# Side-chain preferences of a minibinder for a tail fiber protein

A histidine, able to donate or accept a hydrogen bond, stands among the largely hydrophobic strands of this site on a tail fiber protein. A short helical stretch and several loops complete the surface. All structures and binding effects described here come from computation, and none is a laboratory measurement.

Target sequence: MQVGTADKLVSLVGLISIFGKRTFTANDYIRIPDVPGGFIVQFGTATTLASGDTIVTFPIPFPNKVLGIHPSQNNSYTNGAWAAYASKSLSSFALSGWTNATTRIAISVDYFAVGY

Starting binder sequence: DDFIKELKNPKVREAFRKEVANNLLDMIKQNDPGSYDIAKAFLEKAIKSADNKEERAKAKEAVSSSSKLSKKAKFFIRMFFFAAAILEKIIENS

The predicted pose of the binder on its target:
Amino acid sequence: MQVGTADKLVSLVGLISIFGKRTFTANDYIRIPDVPGGFIVQFGTATTLASGDTIVTFPIPFPNKVLGIHPSQNNSYTNGAWAAYASKSLSSFALSGWTNATTRIAISVDYFAVGY
Amino acid sequence: DDFIKELKNPKVREAFRKEVANNLLDMIKQNDPGSYDIAKAFLEKAIKSADNKEERAKAKEAVSSSSKLSKKAKFFIRMFFFAAAILEKIIENS
Repeated sequence: MQVGTADKLVSLVGLISIFGKRTFTANDYIRIPDVPGGFIVQFGTATTLASGDTIVTFPIPFPNKVLGIHPSQNNSYTNGAWAAYASKSLSSFALSGWTNATTRIAISVDYFAVGY
Repeated sequence: DDFIKELKNPKVREAFRKEVANNLLDMIKQNDPGSYDIAKAFLEKAIKSADNKEERAKAKEAVSSSSKLSKKAKFFIRMFFFAAAILEKIIENS
């Protein structure tokens, strides 16, 4: 068990590190390890609308599950604004921006999502 | 699915967290190179405290209150903490 576990651990650590670094685009993902079944972190930017939701499509679809999405507004807005999400799927989610409980606003939003 | 279960092993989990942090540092270097050295220091501390909830909370607060980190660098570092929290939840429930 311990010898087999140690060998497996070295193999898994090696797999996690097997792929070299690449240039990332503004809407992109990392998969660790970079093979099928790896843990995926995706990120990007989208603009919300004064009416209706913005559908944000992930750079790649999650194969199995979306575990969490974190939107963050990136505007300097003196009256305050926030981002929210809904309707998540393996390939997308609905993004919205708000200045109060009932009023939508168009803002720039950075997001990240994690899953596998 | 089997990889997620292997993350119960602390050494596999540490290697995973280091790789996440390295990718985030590459993103910071590409998008906000002036923040790289400061962000590296924060992420190294975050990795060391990732399995201790109290130390993780302290590290997260230090990032939030830093006047030396740009907004973009803070965003990438928050991504690390978010991924780490999700990972902890998966491990607890598996």

The 94-residue binder meets the target through helices 1, 2 and 5. Each variant is compared with the parent, the best design up to that point. Edits are always to the binder, and target residues are identified as such.

## 1. Phe3Thr and Gln30Tyr

After Phe3Thr and Gln30Tyr, the binder is predicted to hold the target more loosely than the parent does. In the parent, Phe3 on helix 1 rests against target Ile16, Ile32 and Pro33, and Gln30 on helix 2 hydrogen-bonds to the backbone of target Phe24. The variant cannot be placed reliably, so either loss could be responsible. The starting design remains the parent.

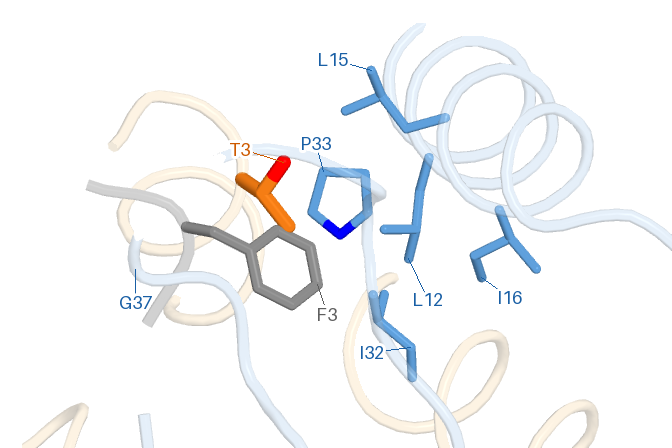
Phe3Thr near target Ile16, Ile32 and Pro33, with the old side chain in gray, the new one in orange and target residues in blue. These views use one predicted model apiece and draw its polar contacts as dashes; only those that persist from model to model count as bonds in the text.

## 2. Ala83Gln and Ile86Asp

For Ala83Gln with Ile86Asp, the prediction is much stronger binding. On helix 5, Gln83 lies against target Val114, which alanine only grazes. Asp86 keeps isoleucine's contacts with target Leu67 and Val114 and adds a hydrogen bond to target His70. That polar partner may be what lets a carboxylate suit such nonpolar surroundings. Both edits are carried forward.

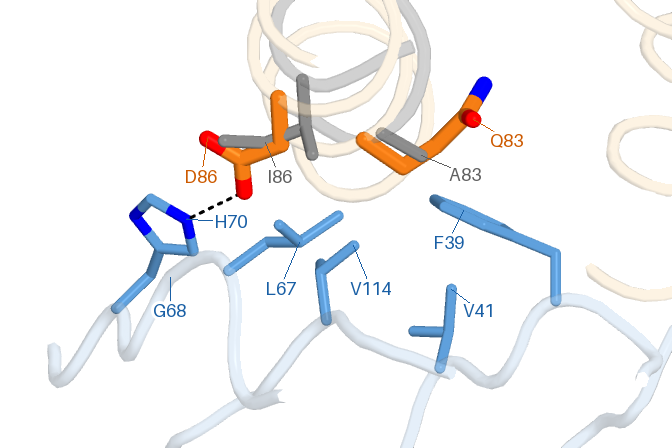
Ile86Asp and Ala83Gln with target Leu67, His70 and Val114.

## 3. Lys11Leu and Arg78Trp

The predicted affinity with Lys11Leu and Arg78Trp trails the parent's by a wide margin. Lys11 on helix 2 contacts target Leu9, while Arg78 on helix 5 only brushes target Ser72 and Phe112. Both edits trade a positive charge for a hydrophobic group, but no dependable complex emerges to show a cause. Neither is kept.

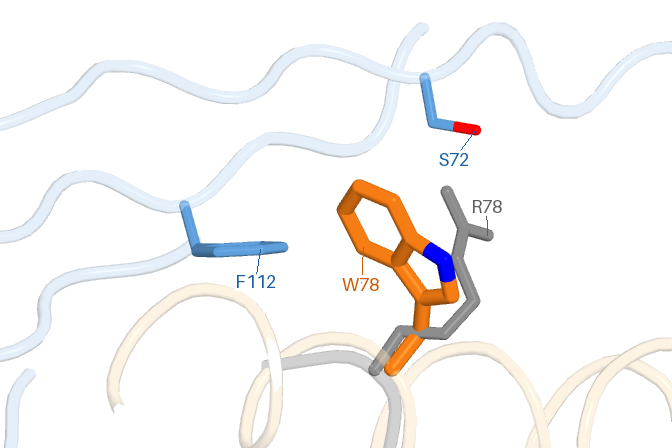
Arg78Trp near target Ser72 and Phe112, with the variant overlaid on the earlier design's pose.

## 4. Glu19Tyr and Asp86Met

Adding Glu19Tyr and Asp86Met is expected to make binding much weaker. In the parent, Glu19 on helix 2 forms a salt bridge with target Arg22, and Asp86 bonds to target His70. Removing both carboxylates plausibly explains the result, although the variant's position on the target is unresolved. The parent stands.

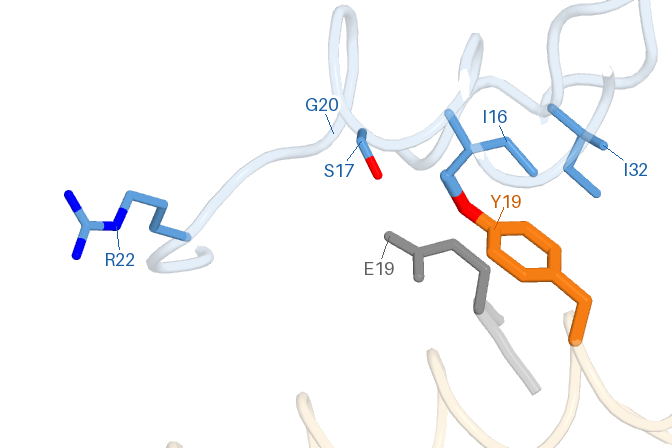
Glu19Tyr with target Ile16, Ser17, Arg22 and Ile32.

## 5. Lys11Ala and Val20Ala

If Lys11Ala and Val20Ala are introduced, the modelled binding is far looser. Lys11 and Val20 on helix 2 cover target Leu9 and Ile32, respectively. Alanine may be too short to replace that packing, but no reliable arrangement is available to check this. Both edits are dropped.

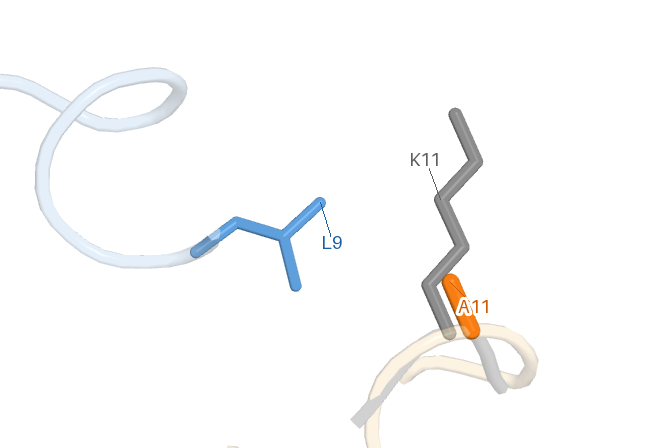
Lys11Ala near target Leu9, with the variant superimposed on the earlier design's pose.

## 6. Asp1Tyr and Gln83Ala

Asp1Tyr with Gln83Ala probably makes no real difference to predicted affinity. Tyr1 reaches target Leu12 and Leu15, whereas the terminal aspartate only skims target Gly37. Ala83 draws back from target Val114, and Asp86 loses its bond to target His70. Unless the tyrosine masks a loss, the gain in variant 2 owes more to Asp86 than to Gln83. The parent is unchanged.

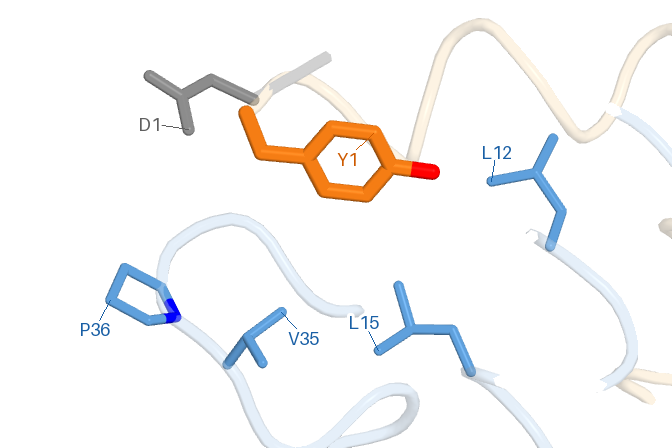
Asp1Tyr with target Leu12, Leu15, Val35 and Pro36.

## 7. Glu6Tyr, Asn23Arg and Met27Val

After Glu6Tyr, Asn23Arg and Met27Val, the binder is predicted to grip the target more tightly. Tyr6 on helix 1 stays against target Leu12 but gives up glutamate's salt bridge with target Lys8. On helix 2, Arg23 extends asparagine's contacts with target Phe24 and Ile30 to Arg22 and Ile32. Val27 retains target Phe24 and Phe43 and adds Ile30, while binder Gln30 gains a hydrogen bond to the backbone of target Arg22.

The broader packing may outweigh repulsion between the two arginines, though no edit can be credited alone. All three are carried forward.

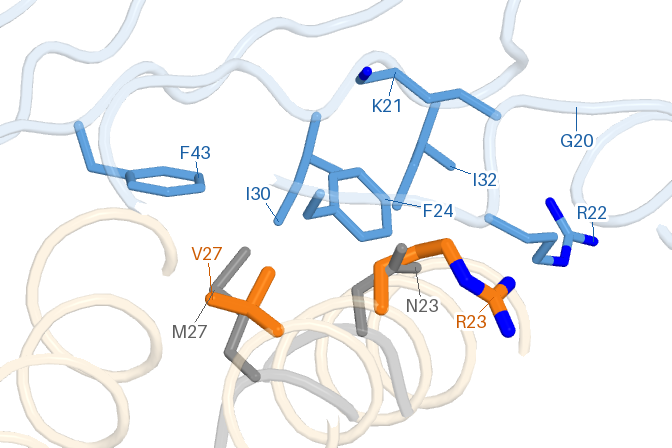
Asn23Arg and Met27Val with target Arg22, Phe24, Ile30, Ile32 and Phe43.

## 8. Asp1Leu, Glu19Arg and Phe82Trp

For Asp1Leu, Glu19Arg and Phe82Trp, the prediction is much weaker binding. Asp1 hardly contacts the target, but Glu19 pairs with target Arg22, and Phe82 on helix 5 sits against target His70 and Phe112. Charge reversal or a bulkier ring could each interfere, and the variant has no credible placement to distinguish them. None is kept.

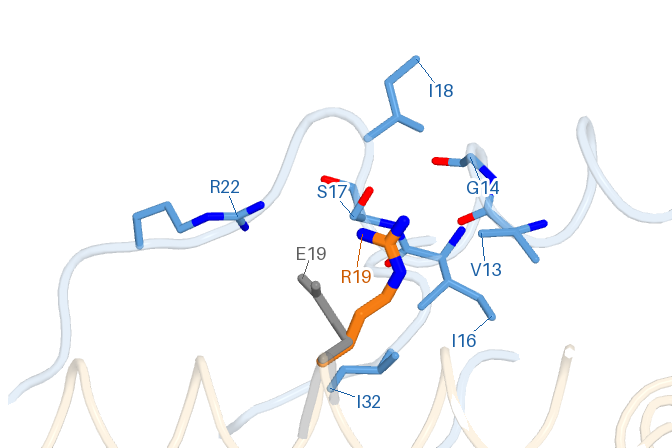
Glu19Arg near target Ile16, Ser17, Arg22 and Ile32, with the variant overlaid on the earlier design's pose.

## 9. Gln30Lys and Phe75Leu

The computed affinity with Gln30Lys and Phe75Leu falls far below the parent's. Lys30 lacks glutamine's hydrogen bonds to the backbone of target Arg22 and Phe24, and Glu19 also loses its salt bridge. On helix 5, Phe75 spans target Asp110, Tyr111 and Phe112, whereas leucine reaches only Asp110. Both helices thus give up contacts, and the parent is retained.

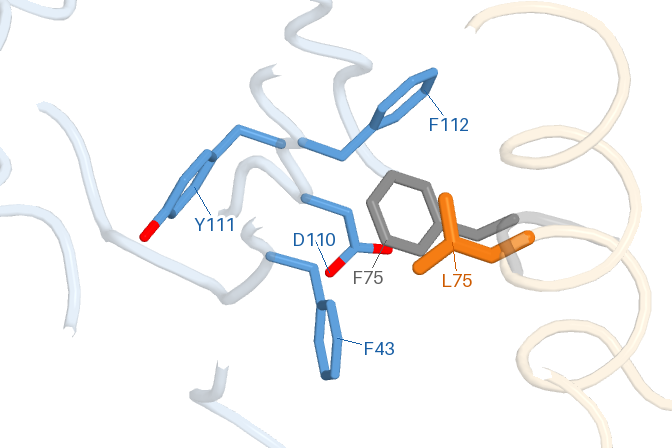
Phe75Leu with target Phe43, Asp110, Tyr111 and Phe112.

## 10. Asp1Lys and Glu19Gln

Adding Asp1Lys and Glu19Gln is expected to weaken binding. Lys1 makes no lasting contact. Gln19 preserves glutamate's packing against target Ile16, Ser17 and Ile32 but cannot form its salt bridge with target Arg22. This points to the charge at position 19 as useful, even though binder Asp26 now pairs with that arginine. The edits are discarded.

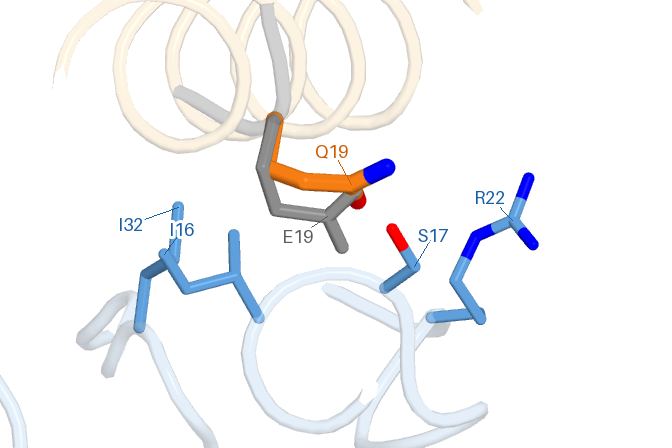
Glu19Gln with target Ile16, Ser17, Arg22 and Ile32.

## 11. Phe75Leu and Arg78Lys

If Phe75Leu and Arg78Lys are introduced, the modelled binding is looser. Leu75 holds target Asp110 and Phe112 but loses Tyr111, and Lys78 is as peripheral as the arginine it replaces. Reduced coverage at position 75 is a possible cause, despite a new hydrogen bond from binder Lys72 to target Thr45. The parent stays.

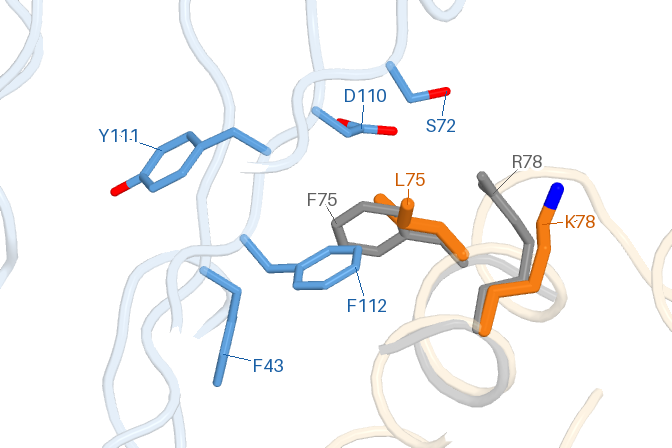
Phe75Leu and Arg78Lys with target Ser72, Asp110, Tyr111 and Phe112.

## 12. Phe3Leu and Phe82Tyr

Phe3Leu with Phe82Tyr probably lowers predicted affinity. Leu3 keeps target Pro33 but exchanges target Ile16 for Gly38 and Phe39. Tyr82 has the same partners as phenylalanine, target His70 and Phe112, and its hydroxyl gains no hydrogen bond to the target. Either the shifted packing or the added polarity may be costly. Neither edit is adopted.

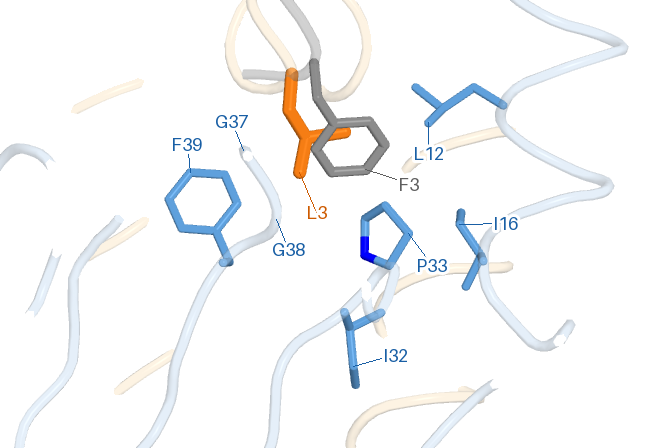
Phe3Leu with target Ile16, Pro33, Gly38 and Phe39.

## 13. Phe75Asn and Asp86Glu

After Phe75Asn and Asp86Glu, the binder is predicted to hold on about as tightly as the parent does. Asn75 replaces the ring's broad packing with a hydrogen bond to target Asp110, and binder Arg78 moves against target Phe112. Glu86 contacts target Leu67 and Val114 without bonding to His70. Neither the ring nor the histidine bond therefore appears indispensable when other contacts compensate. The parent remains in place.

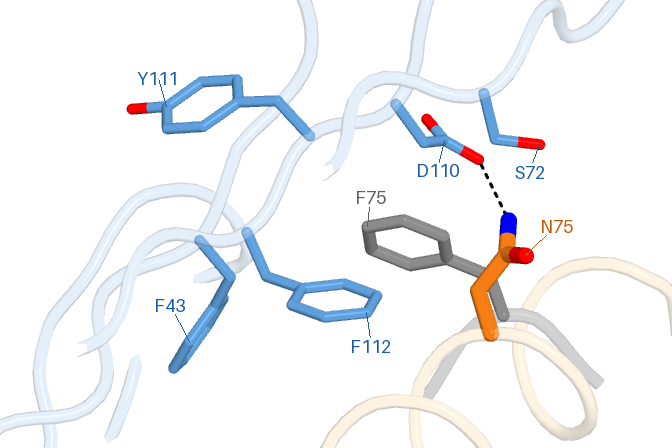
Phe75Asn with target Ser72, Asp110, Tyr111 and Phe112.

## 14. Val12Ile, Gln30Tyr and Phe75Leu

For Val12Ile, Gln30Tyr and Phe75Leu, the prediction is a large drop in binding. Ile12 on helix 2 shifts from target Leu12 to Ala6 and Leu9, and binder Tyr6, Ala15 and Glu19 lose contacts along the target helix. Tyr30 touches target Thr23 but makes none of glutamine's backbone bonds, while Leu75 again misses target Tyr111. The losses are too dispersed to assign, and the variant is set aside.

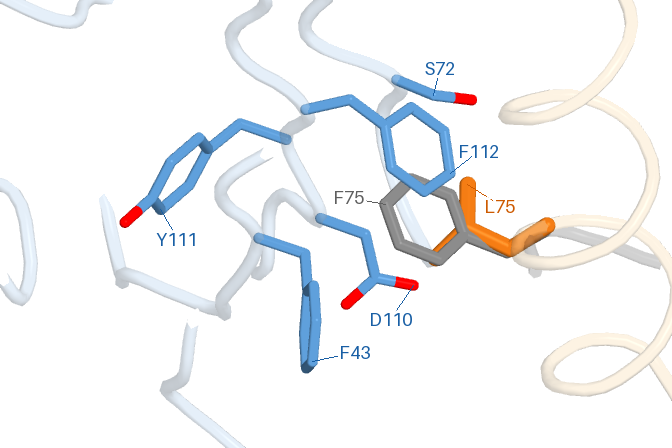
Phe75Leu with target Phe43, Ser72, Asp110, Tyr111 and Phe112.

## 15. Ala15Ser and Arg23Val

The predicted affinity with Ala15Ser and Arg23Val is far below that of the parent. Ser15 on helix 2 contacts target Val10 instead of Val13. Val23 keeps target Phe24, Ile30 and Ile32 but no longer reaches Arg22, and Glu19 loses its salt bridge. Any relief from separating the like charges seems smaller than the cost of these shifts. Both edits are dropped.

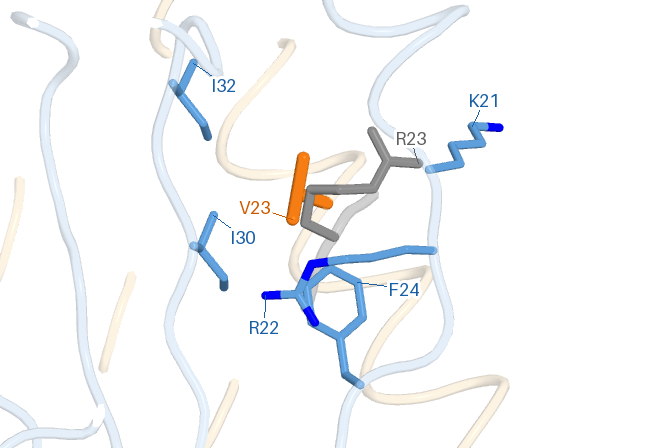
Arg23Val with target Arg22, Phe24, Ile30 and Ile32.

## 16. Phe16Leu and Gln83Ala

Adding Phe16Leu and Gln83Ala is expected to make binding tighter. Leu16 on helix 2 retains target Ile32 and Phe39, while Ala83 eases off target Val114. Binder Val20 now reaches target Phe39, Asp86 contacts target Val114, and Lys89 hydrogen-bonds to the backbone of target Leu67.

The smaller side chains may let both helices settle closer. Gln83Ala accompanies no gain in variant 6, which hints at a role for Leu16, but the backgrounds differ. Both edits are carried forward.

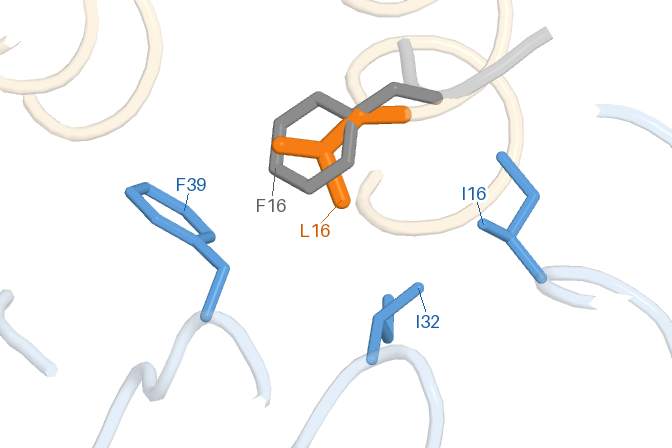
Phe16Leu with target Ile16, Ile32 and Phe39.

## 17. Asp2Ala, Glu19Arg and Leu87Ile

If Asp2Ala, Glu19Arg and Leu87Ile are introduced, the modelled binding loosens. Position 2 has no persistent contact either way, and Ile87 on helix 5 meets target Phe39 as leucine does. Arg19 keeps target Ser17 and Ile32 but forfeits the salt bridge with target Arg22, the likeliest cause given the other edits at this position. The parent is kept.

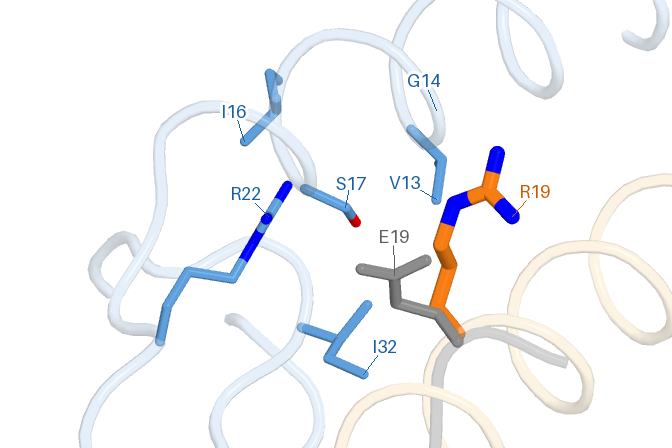
Glu19Arg with target Ile16, Ser17, Arg22 and Ile32.

## 18. Lys11Arg and Leu24His

Lys11Arg with Leu24His probably brings a large loss in predicted affinity. In the parent, Lys11 only grazes target Val13, while Leu24 on helix 2 lies against target Ile30. A polar histidine may suit that nonpolar contact poorly, but the variant yields no trustworthy complex to confirm it. Neither edit is retained.

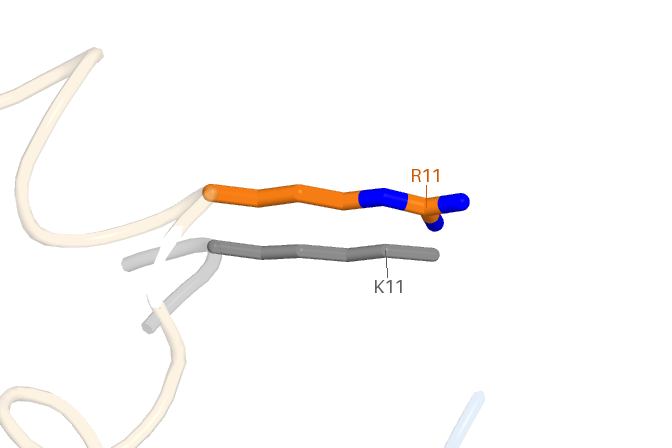
Lys11Arg, with the variant overlaid on the earlier design's pose and no target residue near enough to draw.

## 19. Lys11Val, Val12Trp and Gln30Tyr

After Lys11Val, Val12Trp and Gln30Tyr, the binder is predicted to hold the target far more loosely. Val11 remains marginal, like lysine. Trp12 presses on target Val13, which valine only skims, and binder Ala15 loses that contact. Tyr30 again rests on target Thr23 without glutamine's bonds to the backbone of target Arg22 and Phe24, a recurring loss that may contribute. The edits are not adopted.

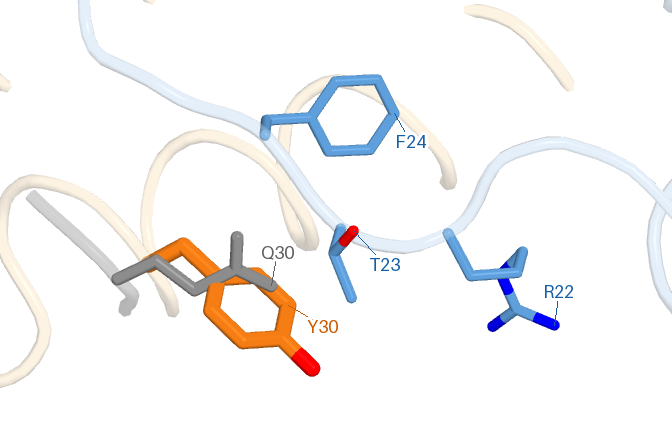
Gln30Tyr with target Arg22, Thr23 and Phe24.

## The resulting design

Variant 16 is the best overall, with a confidently modelled interface and far stronger predicted binding than the starting design. It carries Glu6Tyr, Phe16Leu, Asn23Arg, Met27Val and Ile86Asp, with position 83 back at alanine.

Final binder sequence: DDFIKYLKNPKVREALRKEVANRLLDVIKQNDPGSYDIAKAFLEKAIKSADNKEERAKAKEAVSSSSKLSKKAKFFIRMFFFAAADLEKIIENS

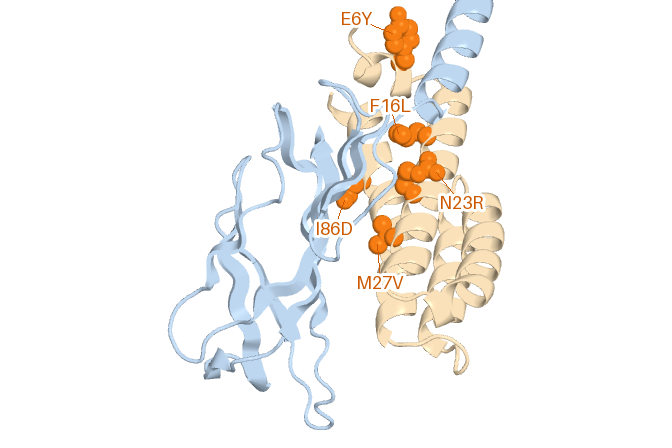
The final complex, with the target in pale blue, the binder in pale orange and side chains that differ from the start as orange spheres.

## What the predictions favor

Because every variant combines edits, the preferences at individual positions are inferences. On helix 2, the predictions favor moderately sized hydrophobic residues at 16, 20, 24 and 27, covering target Phe24, Ile30, Ile32, Phe39 and Phe43. They also favor glutamate at 19, paired with target Arg22, and glutamine at 30, bonded to the neighboring loop backbone. Every variant that replaces either of these two is predicted to bind more weakly. Arginine's long chain fits at 23 despite the nearby positive charge. On helix 1, the favored design sets Phe3 against target Ile16 and Pro33, and Tyr6 against target Leu12.

On helix 5, the predictions favor a carboxylate at 86, near target His70, with aspartate and glutamate both appearing acceptable. Phenylalanines at 75 and 82 cover target Phe112, and alanine suffices at 83. Asparagine bonded to target Asp110 is a possible alternative at 75, whereas leucine there occurs only in variants predicted to be weaker.

The predictions thus argue against neutralizing or reversing the charge at 19, removing the amide at 30, or enlarging 12 or 82. Edits at 11 also accompany large predicted losses, although its slight contacts do not explain why.